Editing a helical minibinder against a bacterial HEPN domain protein

The target is a bacterial MAE-28990/MAE-18760-like HEPN domain-containing protein, possibly just one domain of it: MEELKRLEELTEMDEKHRLVGAICGAVPSLERMHDVLSKERLNGQVPEVIRNQFNVARNMALYTYYFYALAPEVNLKTYTLIEHALKLKTKPEKHMMLARLLRAALRNGWISDAGFRHIDNPSQDNEWCKAMLKSIPELRNSQAHGSSMLIGDCIDHISICADFINQLFPDDKSGQ

The starting binder is a 74-residue miniprotein: SRRRRRRFLRRLRRVAKKGSAIFKNGLVTKETVKEIKEEYKEIYDETDDEEILLGVDILSNQFAVGAILFYRAA

Predicted structure:
Amino acid sequence: MEELKRLEELTEMDEKHRLVGAICGAVPSLERMHDVLSKERLNGQVPEVIRNQFNVARNMALYTYYFYALAPEVNLKTYTLIEHALKLKTKPEKHMMLARLLRAALRNGWISDAGFRHIDNPSQDNEWCKAMLKSIPELRNSQAHGSSMLIGDCIDHISICADFINQLFPDDKSGQ
Amino acid sequence: SRRRRRRFLRRLRRVAKKGSAIFKNGLVTKETVKEIKEEYKEIYDETDDEEILLGVDILSNQFAVGAILFYRAA
């Protein structure tokens, strides 16, 4: 149940962080959130429009400190960023659904389980990437249709988004 | 009531830690996901405390999304 915040509440930590903190043992701080988010960066080879929108997503993530329910919107932003980056990489002649874009990325070898930091033991069969072909479109569609689902953790989405996009546009320091 | 709320918060913490542990240990399966979801549902069904219900809603949704993001075949 979300109410319009009172004027005096706009600059205060959202009280939902205290509830989650009481359960999970840590209340966020802006300094820690900024530190964590500052380490999430895109390669210079990533198109500027994507880098700019990724920074919008990182800024939105900071503001979840003040407005907890903003976090699902950050997650949605990461899905649309992945889709936009995929379109720029694949350059399809006609509109392709996100699931098809993801499948193309896997078939072309642009992404693999090894490219994701959250996967401790990446599989040679890319089992996580294969599961993602179904799961990411489902998550995007759920949020885009006005889900009232309250999810407070968006940092993992930012991190996965960065890993995904950086694989599409790898750093070319090695020349090729 | 305050004592009961603390018991529910501790129970909720235990379930959340179990959920995090299956992500960390690569044990995300249909069975482990179902078990965790059922534990959250049990807490939800046992109270009408609005703050506990909100905590269950937040944490169970976080778990469901995390299970999708961190899924690995065993």
């Amino acid at each position: 149940m979300e109410e319009l915040k009172r004027l005096e509440e706009l600059t205060e930590m959202d009280e939902k962080h205290r509830l989650v903190g009481a359960i999970c043992g840590a209340v966020p701080s802006l300094e820690r959130m900024h530190d964590v988010l500052s380490k999430e960066r895109l390669n210079g080879q990533v198109p500027e429009v994507i880098r700019n929108q990724f920074n919008v997503a990182r800024n939105m993530a900071l503001y979840t400190y003040y407005f907890y329910a903003l976090a699902p919107e950050v997650n949605l932003k990461t899905y649309t960023l992945i889709e936009h980056a995929l379109k720029l990489k694949t350059k399809p002649e006609k509109h392709m659904m996100l699931a098809r874009l993801l499948r193309a990325a896997l078939r072309n070898g642009w992404i693999s389980d090894a490219g994701f930091r959250h996967i401790d033991n990446p599989s040679q069969d890319n089992e996580w990437c294969k599961a993602m072909l179904k799961s990411i479109p489902e998550l995007r569609n759920s949020q885009a249709h006005g889900s009232s689902m309250l999810i407070g953790d968006c940092i993992d989405h930012i991190s996965i988004c960065a890993d995904f996009i950086n694989q599409l546009f790898p750093d070319d320091k090695s020349g090729q | 009531s305050r004592r009961r709320r603390r018991r529910f918060l501790r129970r909720l913490r235990r379930v959340a830690k179990k959920g995090s542990a299956i992500f960390k240990n690569g044990l995300v399966t249909k069975e482990t996901v179902k078990e965790i979801k059922e534990e959250y549902k049990e807490i939800y069904d046992e109270t009408d405390d609005e703050e506990i219900l909100l905590g269950v809603d937040i944490l169970s949704n976080q778990f469901a999304v995390g299970a999708i993001l961190f899924y690995r075949a065993a």

In the starting model, the binder's helix 3 lies across the site. Its early part meets target L19, V20 and I23, its middle follows the target loop from M149 to D153, and its end reaches target H118, W128, L139, D156, H157 and I160. Binder helix 1 also leans on target I23.

All the structures and binding outcomes here come from computation, and none has been measured. Each variant is made from, and compared with, the parent sequence, meaning the best design up to that point. Edits always refer to binder residues.

1. With L54N and L69F together, predicted binding is reduced. In the parent sequence, L54 rests against target L19, while L69 sits among target L139, H157 and I160 and makes a backbone hydrogen bond to W128. The variant cannot be placed reliably, so its contacts are unknown. Asparagine is a polar partner for a leucine, and phenylalanine may be too bulky for the space around 69, but either edit or both could be responsible. Neither is kept.

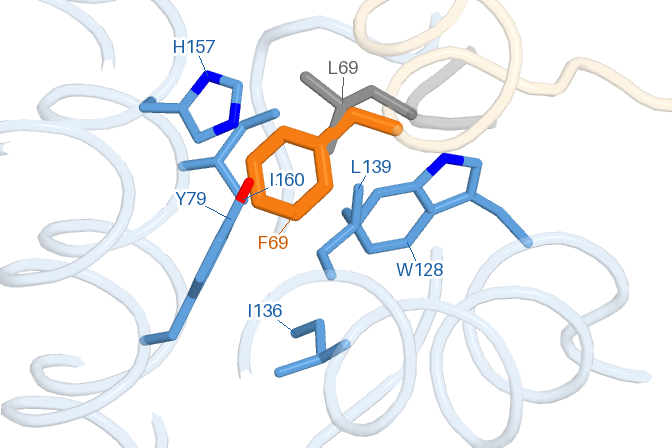
The L69F edit among target W128, L139, H157 and I160, with the old side chain in gray, the new one in orange and target residues in blue. Throughout, dashed lines are the polar contacts of just the one model drawn; only those that persist from model to model count as bonds in the text.

2. N61D is expected to hurt. Both asparagine and aspartate lie against target M149 in the middle of the site, so the contacts don't explain the drop. The two are nearly the same shape, which points to chemistry: aspartate gives up a hydrogen bond donor and puts a negative charge beside a hydrophobic stretch of loop. N61 stays.

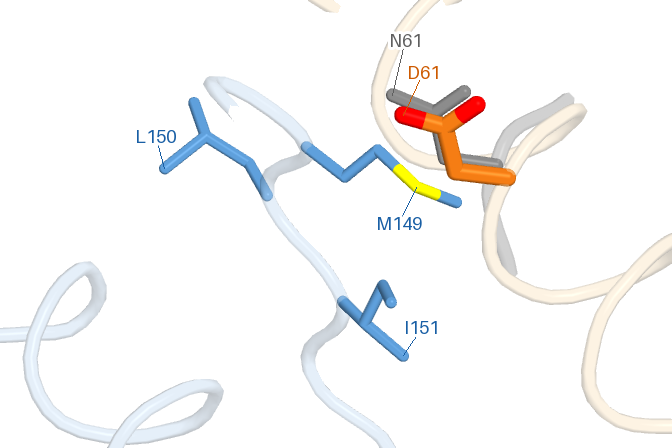
N61D beside target M149, L150 and I151.

3. L12Y ranks far worse. L12, on helix 1, is one of the binder leucines gathered around target I23, and with tyrosine there the model finds no dependable binding arrangement. A plausible reading is that this cluster has little room for a long, rigid aromatic side chain. The leucine is retained.

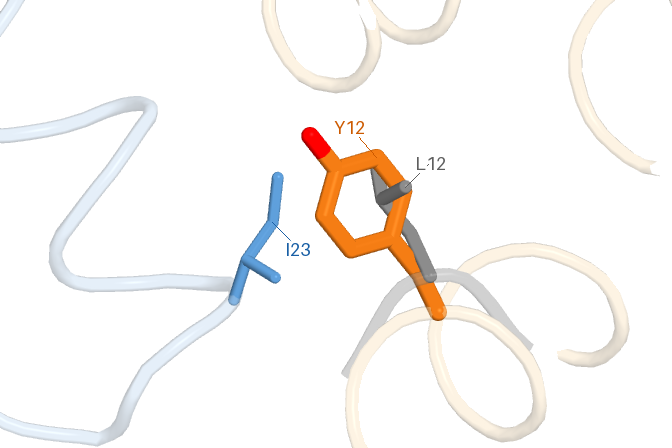
L12Y next to target I23.

4. L69G makes the modelled interaction weaker. Glycine removes the whole side chain that fits between target L139, H157 and I160, and the resulting complex is too uncertain to read contacts from. Because this is a single edit, it shows that position 69 matters in its own right, probably through buried hydrophobic surface and perhaps because glycine also loosens helices. L69 remains.

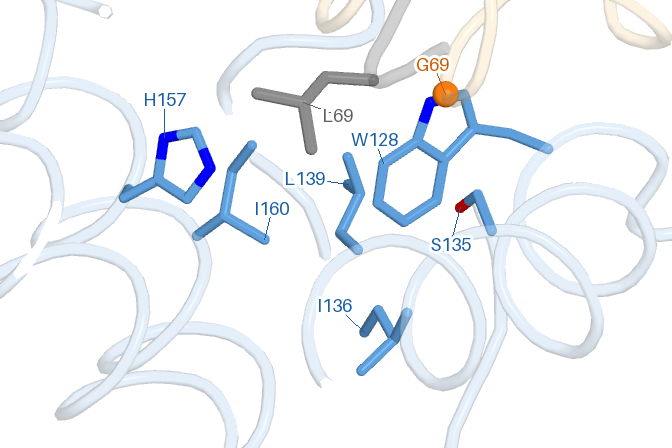
L69G with target W128, L139, H157 and I160 around it.

5. K24R leaves predicted binding essentially unchanged. The lysine on helix 1 only grazes target D120, and arginine does the same. Trading one long positive side chain for another at the fringe of the site seems to offer nothing new, so the edit is dropped.

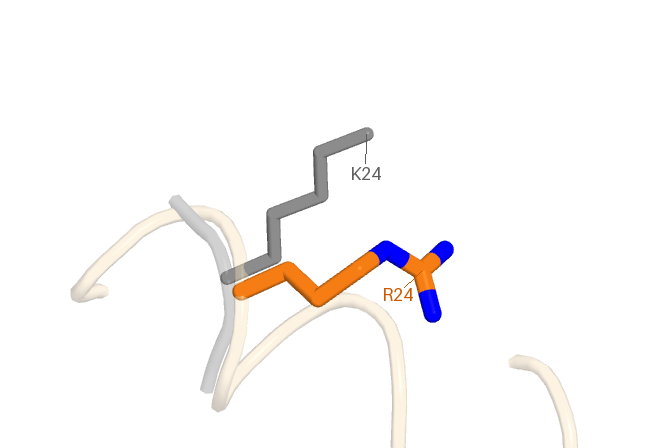
K24R, with no target residue near enough to be drawn.

6. The I58F variant is expected to be a much weaker binder. I58 nestles between target V20, Y68 and L150, where a target helix and the central loop come together. With phenylalanine, the binder has no trustworthy placement. Both residues are hydrophobic, so shape is the likelier problem: a broad, flat ring may not fit where a compact branched side chain does. I58 is left in place.

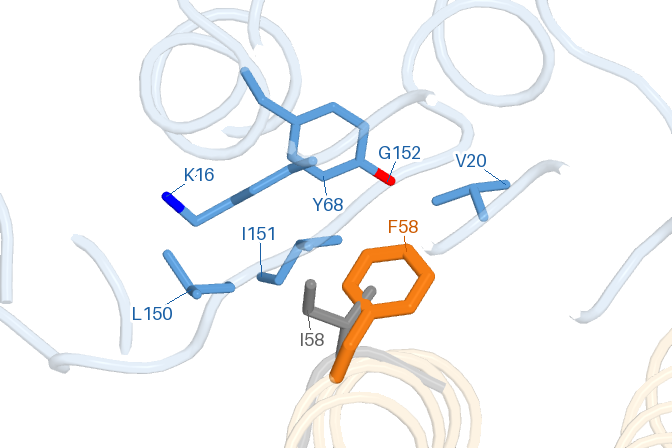
I58F in the vicinity of target V20, Y68 and L150.

7. F70K and A73P together are expected to help. F70 lies against target H118 and D156, whereas K70 gives up the histidine contact and forms a salt bridge with D156. A73 just brushes target E127, and P73 lightly touches both E127 and A131. Nearby, binder I68 gains a backbone hydrogen bond to target S135, and binder R72 gains a hydrogen bond to the backbone of target N121 and a salt bridge with E127. Lysine is a natural partner for an aspartate, and proline may steady the binder's tail, but the credit cannot be divided between them. Both edits enter the parent sequence.

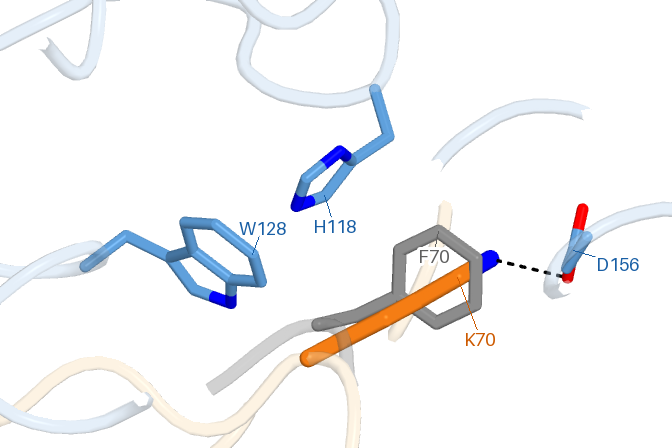
F70K near target H118, W128 and D156.

8. S20F ranks about level with the parent sequence. Neither the serine nor the phenylalanine at this helix 1 position keeps up any contact with the target. Extra hydrophobic surface presumably does little when it has nothing to bury against, and the edit is not carried forward.

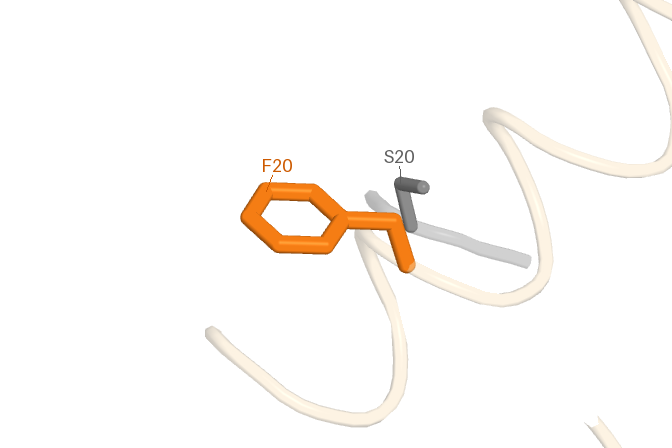
S20F, without any target residue in drawing range.

9. With L59D, predicted binding is sharply reduced. L59 is helix 3's contribution to the cluster around target I23, and the aspartate variant yields no reliable complex. The likely cost is twofold: a hydrophobic contact goes, and a charged group that prefers water takes its place beside a nonpolar side chain. L59 is kept.

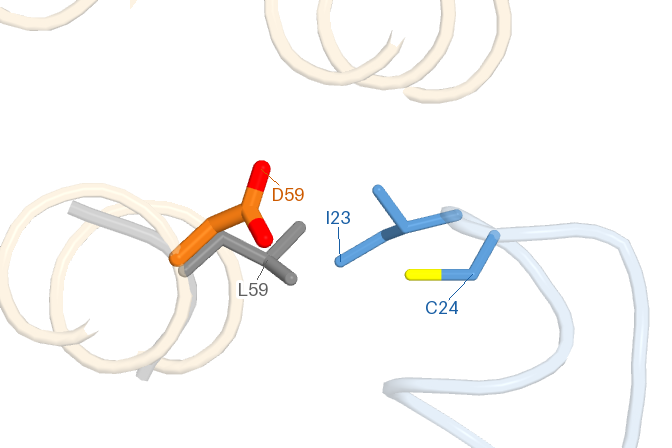
L59D facing target I23 and C24.

10. Q62T makes the modelled interaction stronger. In the current parent sequence, Q62 lies against target I151 and D153. The shorter threonine instead hydrogen bonds to the backbone of target G152, and neighbouring binder N61 picks up a hydrogen bond to the backbone of L150. Binder P73 also settles against target A131, although binder V65 loses its contact with I151. A small polar side chain probably lets the helix meet the loop's exposed backbone more closely. T62 is carried forward.

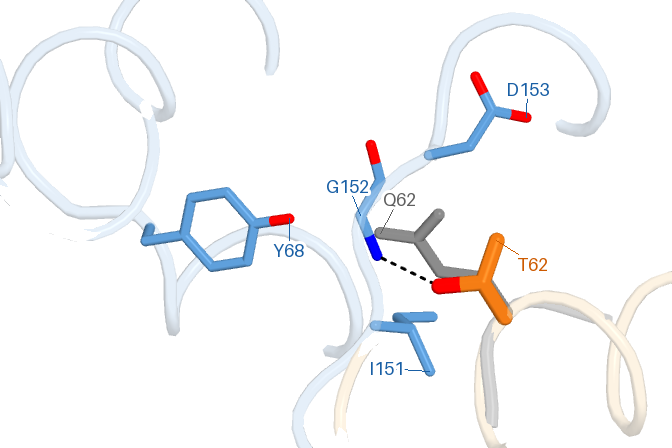
Q62T alongside target I151, G152 and D153.

11. G66L ranks better. Glycine makes no lasting target contact here, while leucine reaches across to target D156, and binder T62 and V65 both come into contact with target I151. An aspartate is not an obvious partner for leucine, so the gain may come from filling a gap, from replacing a flexible glycine with a good helix former, or from both. L66 joins the parent sequence.

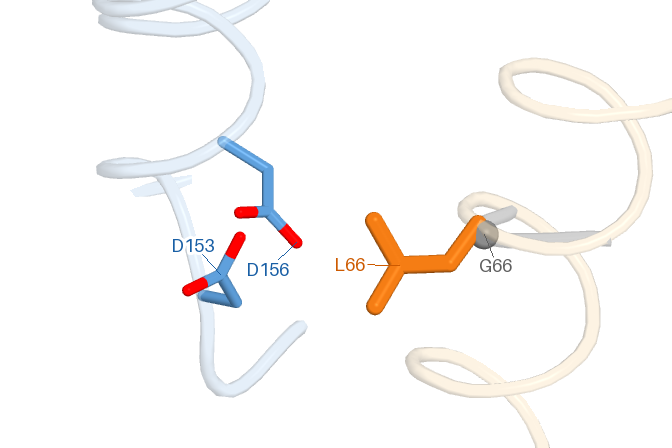
G66L near target D153 and D156.

12. I22V has no clear effect on predicted binding. This helix 1 position makes no consistent target contact with either side chain. Binder P73 loses its contact with target A131 in this model, apparently at little cost. The parent sequence keeps I22.

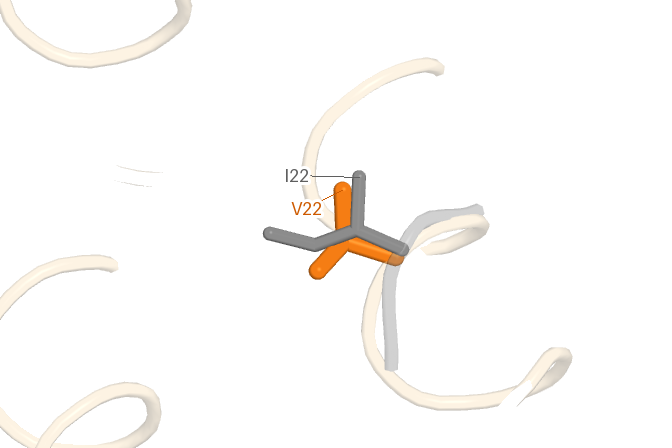
I22V, where no target residue is close enough to show.

13. Combining S20F and K24R gives a variant that ranks about the same as the parent sequence. Position 20 still has no regular target partner, and position 24 still only skims target D120. Each edit was neutral alone on an earlier parent sequence, and pairing them reveals no hidden benefit. Neither is adopted.

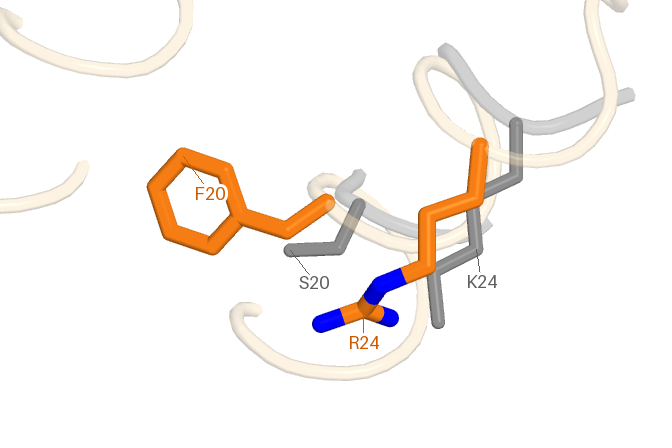
S20F and K24R, with no target residue close enough to appear.

14. L27E is expected neither to help nor to hurt. Residue 27 lies in a binder loop and does not hold a target contact as leucine or glutamate, though binder T62 adds a contact with target G152. Compare L59D: a leucine-to-acid swap is costly at the interface but tolerated here, away from it. The parent sequence is unchanged.

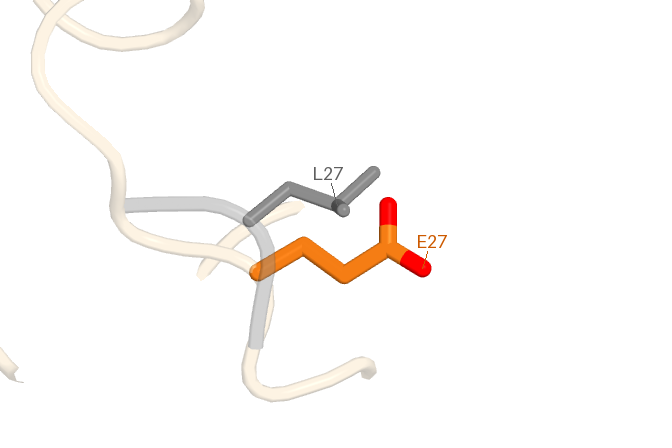
L27E, which has no target residue within drawing distance.

15. L54I with L59A is expected to give a weaker binder. I54 still meets target L19, but A59 no longer reaches target I23. Binder L9 loses its contact with I23 too, binder R13 loses its hydrogen bond to that residue's backbone, and binder T62 comes away from target I151. At the other end, binder K70 gains a contact with target H118 and a backbone hydrogen bond to W128, evidently without making up the difference. The thinning around I23 makes L59A the likelier cause, in line with L59D, but L54I is not tested alone. Both are discarded.

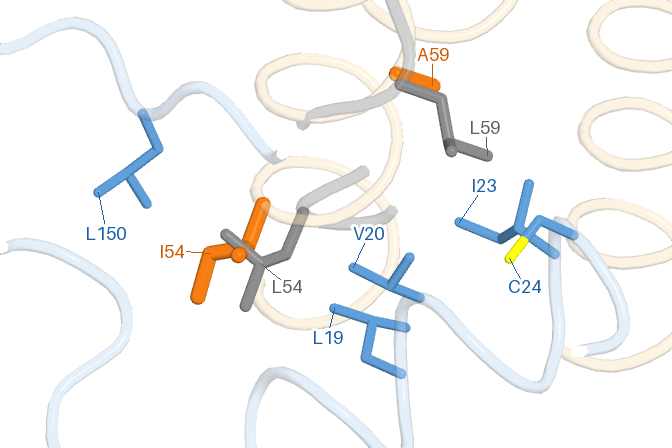
L54I and L59A near target L19, V20 and I23.

16. With L12F and L69M, the modelled interaction gets much weaker. F12 still touches target I23, and M69 keeps the leucine's contacts while adding target I136. Binder L59 gains target C24 and binder K70 gains H118, whereas binder L9 loses I23. These contacts hardly account for so large a drop. The ring at 12 may disturb the cluster around I23, as suspected for tyrosine, or flexible methionine may fit less well than leucine, and the pair cannot be separated. Neither edit is retained.

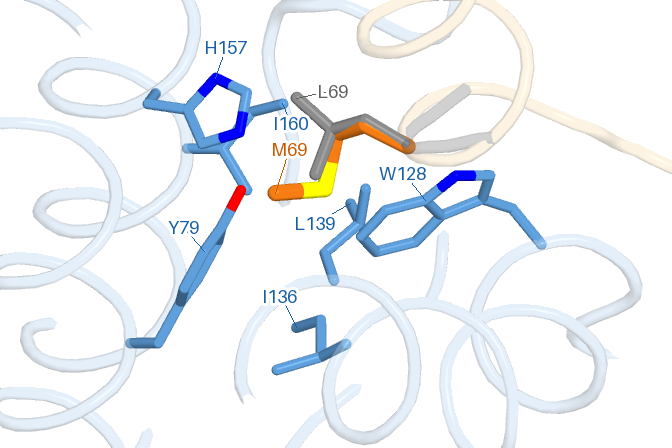
L69M surrounded by target W128, I136, L139, H157 and I160.

17. L12Y, now made on the updated parent sequence, again ranks far worse. This time the complex is readable: Y12 lies against target I23, binder L59 gains a contact with target V20, and binder T62 gains one with G152. Nothing there explains the penalty. Still, every variant with an aromatic residue at 12 does very poorly, which suggests that touching I23 is not enough and that leucine's size and shape matter. L12 stays.

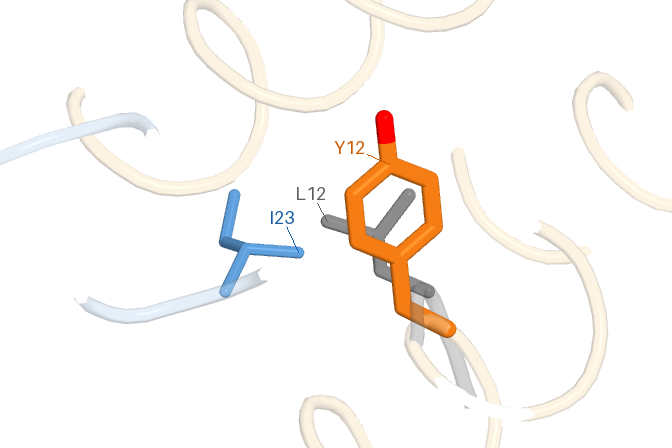
The L12Y edit shown against target I23.

The best design overall is variant 11, which carries Q62T, G66L, F70K and A73P. It ranks far better than the starting binder, and its interface is predicted with confidence. Its sequence is: SRRRRRRFLRRLRRVAKKGSAIFKNGLVTKETVKEIKEEYKEIYDETDDEEILLGVDILSNTFAVLAILKYRPA

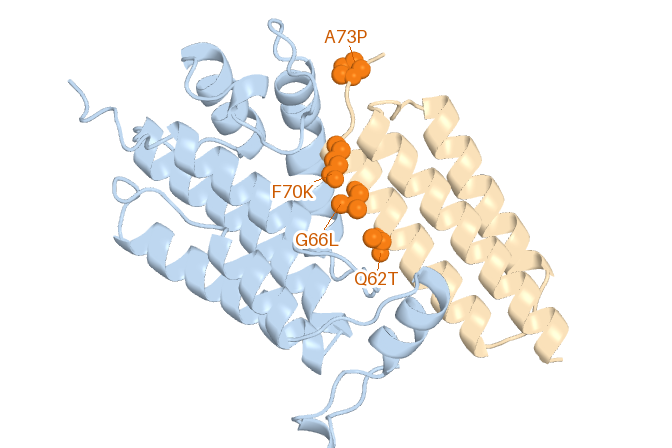
The whole final complex, with the target in pale blue, the binder in pale orange and the side chains that differ from the start as orange spheres.

For this target, the predictions favor aliphatic side chains at both ends of the site. At one end, binder L9, L12 and L59 surround target I23, with binder R13 hydrogen bonding to the backbone of A22 and I23. Beside them, binder L54 covers target L19 and binder I58 fits among V20, Y68 and L150. At the other end, binder L69 sits among target L139, H157 and I160, supported by binder I68 against S135, E138 and L139.

In the middle, the models prefer neutral polar residues that can reach the target's loop backbone: asparagine at 61 for L150 and threonine at 62 for G152. Leucine is favored over glycine at 66, next to target D156. Lysine at 70, pairing with D156, and proline at 73, against target A131, are supported only as a pair.

The predictions argue against aromatic rings at 12 and 58, aspartate at 59 and 61, and glycine at 69. Alanine at 59 and phenylalanine or methionine at 69 are suspect, though each appears only alongside another edit. The edits tried at 20, 22, 24 and 27, which have little or no contact with the target, leave predicted binding about where it was.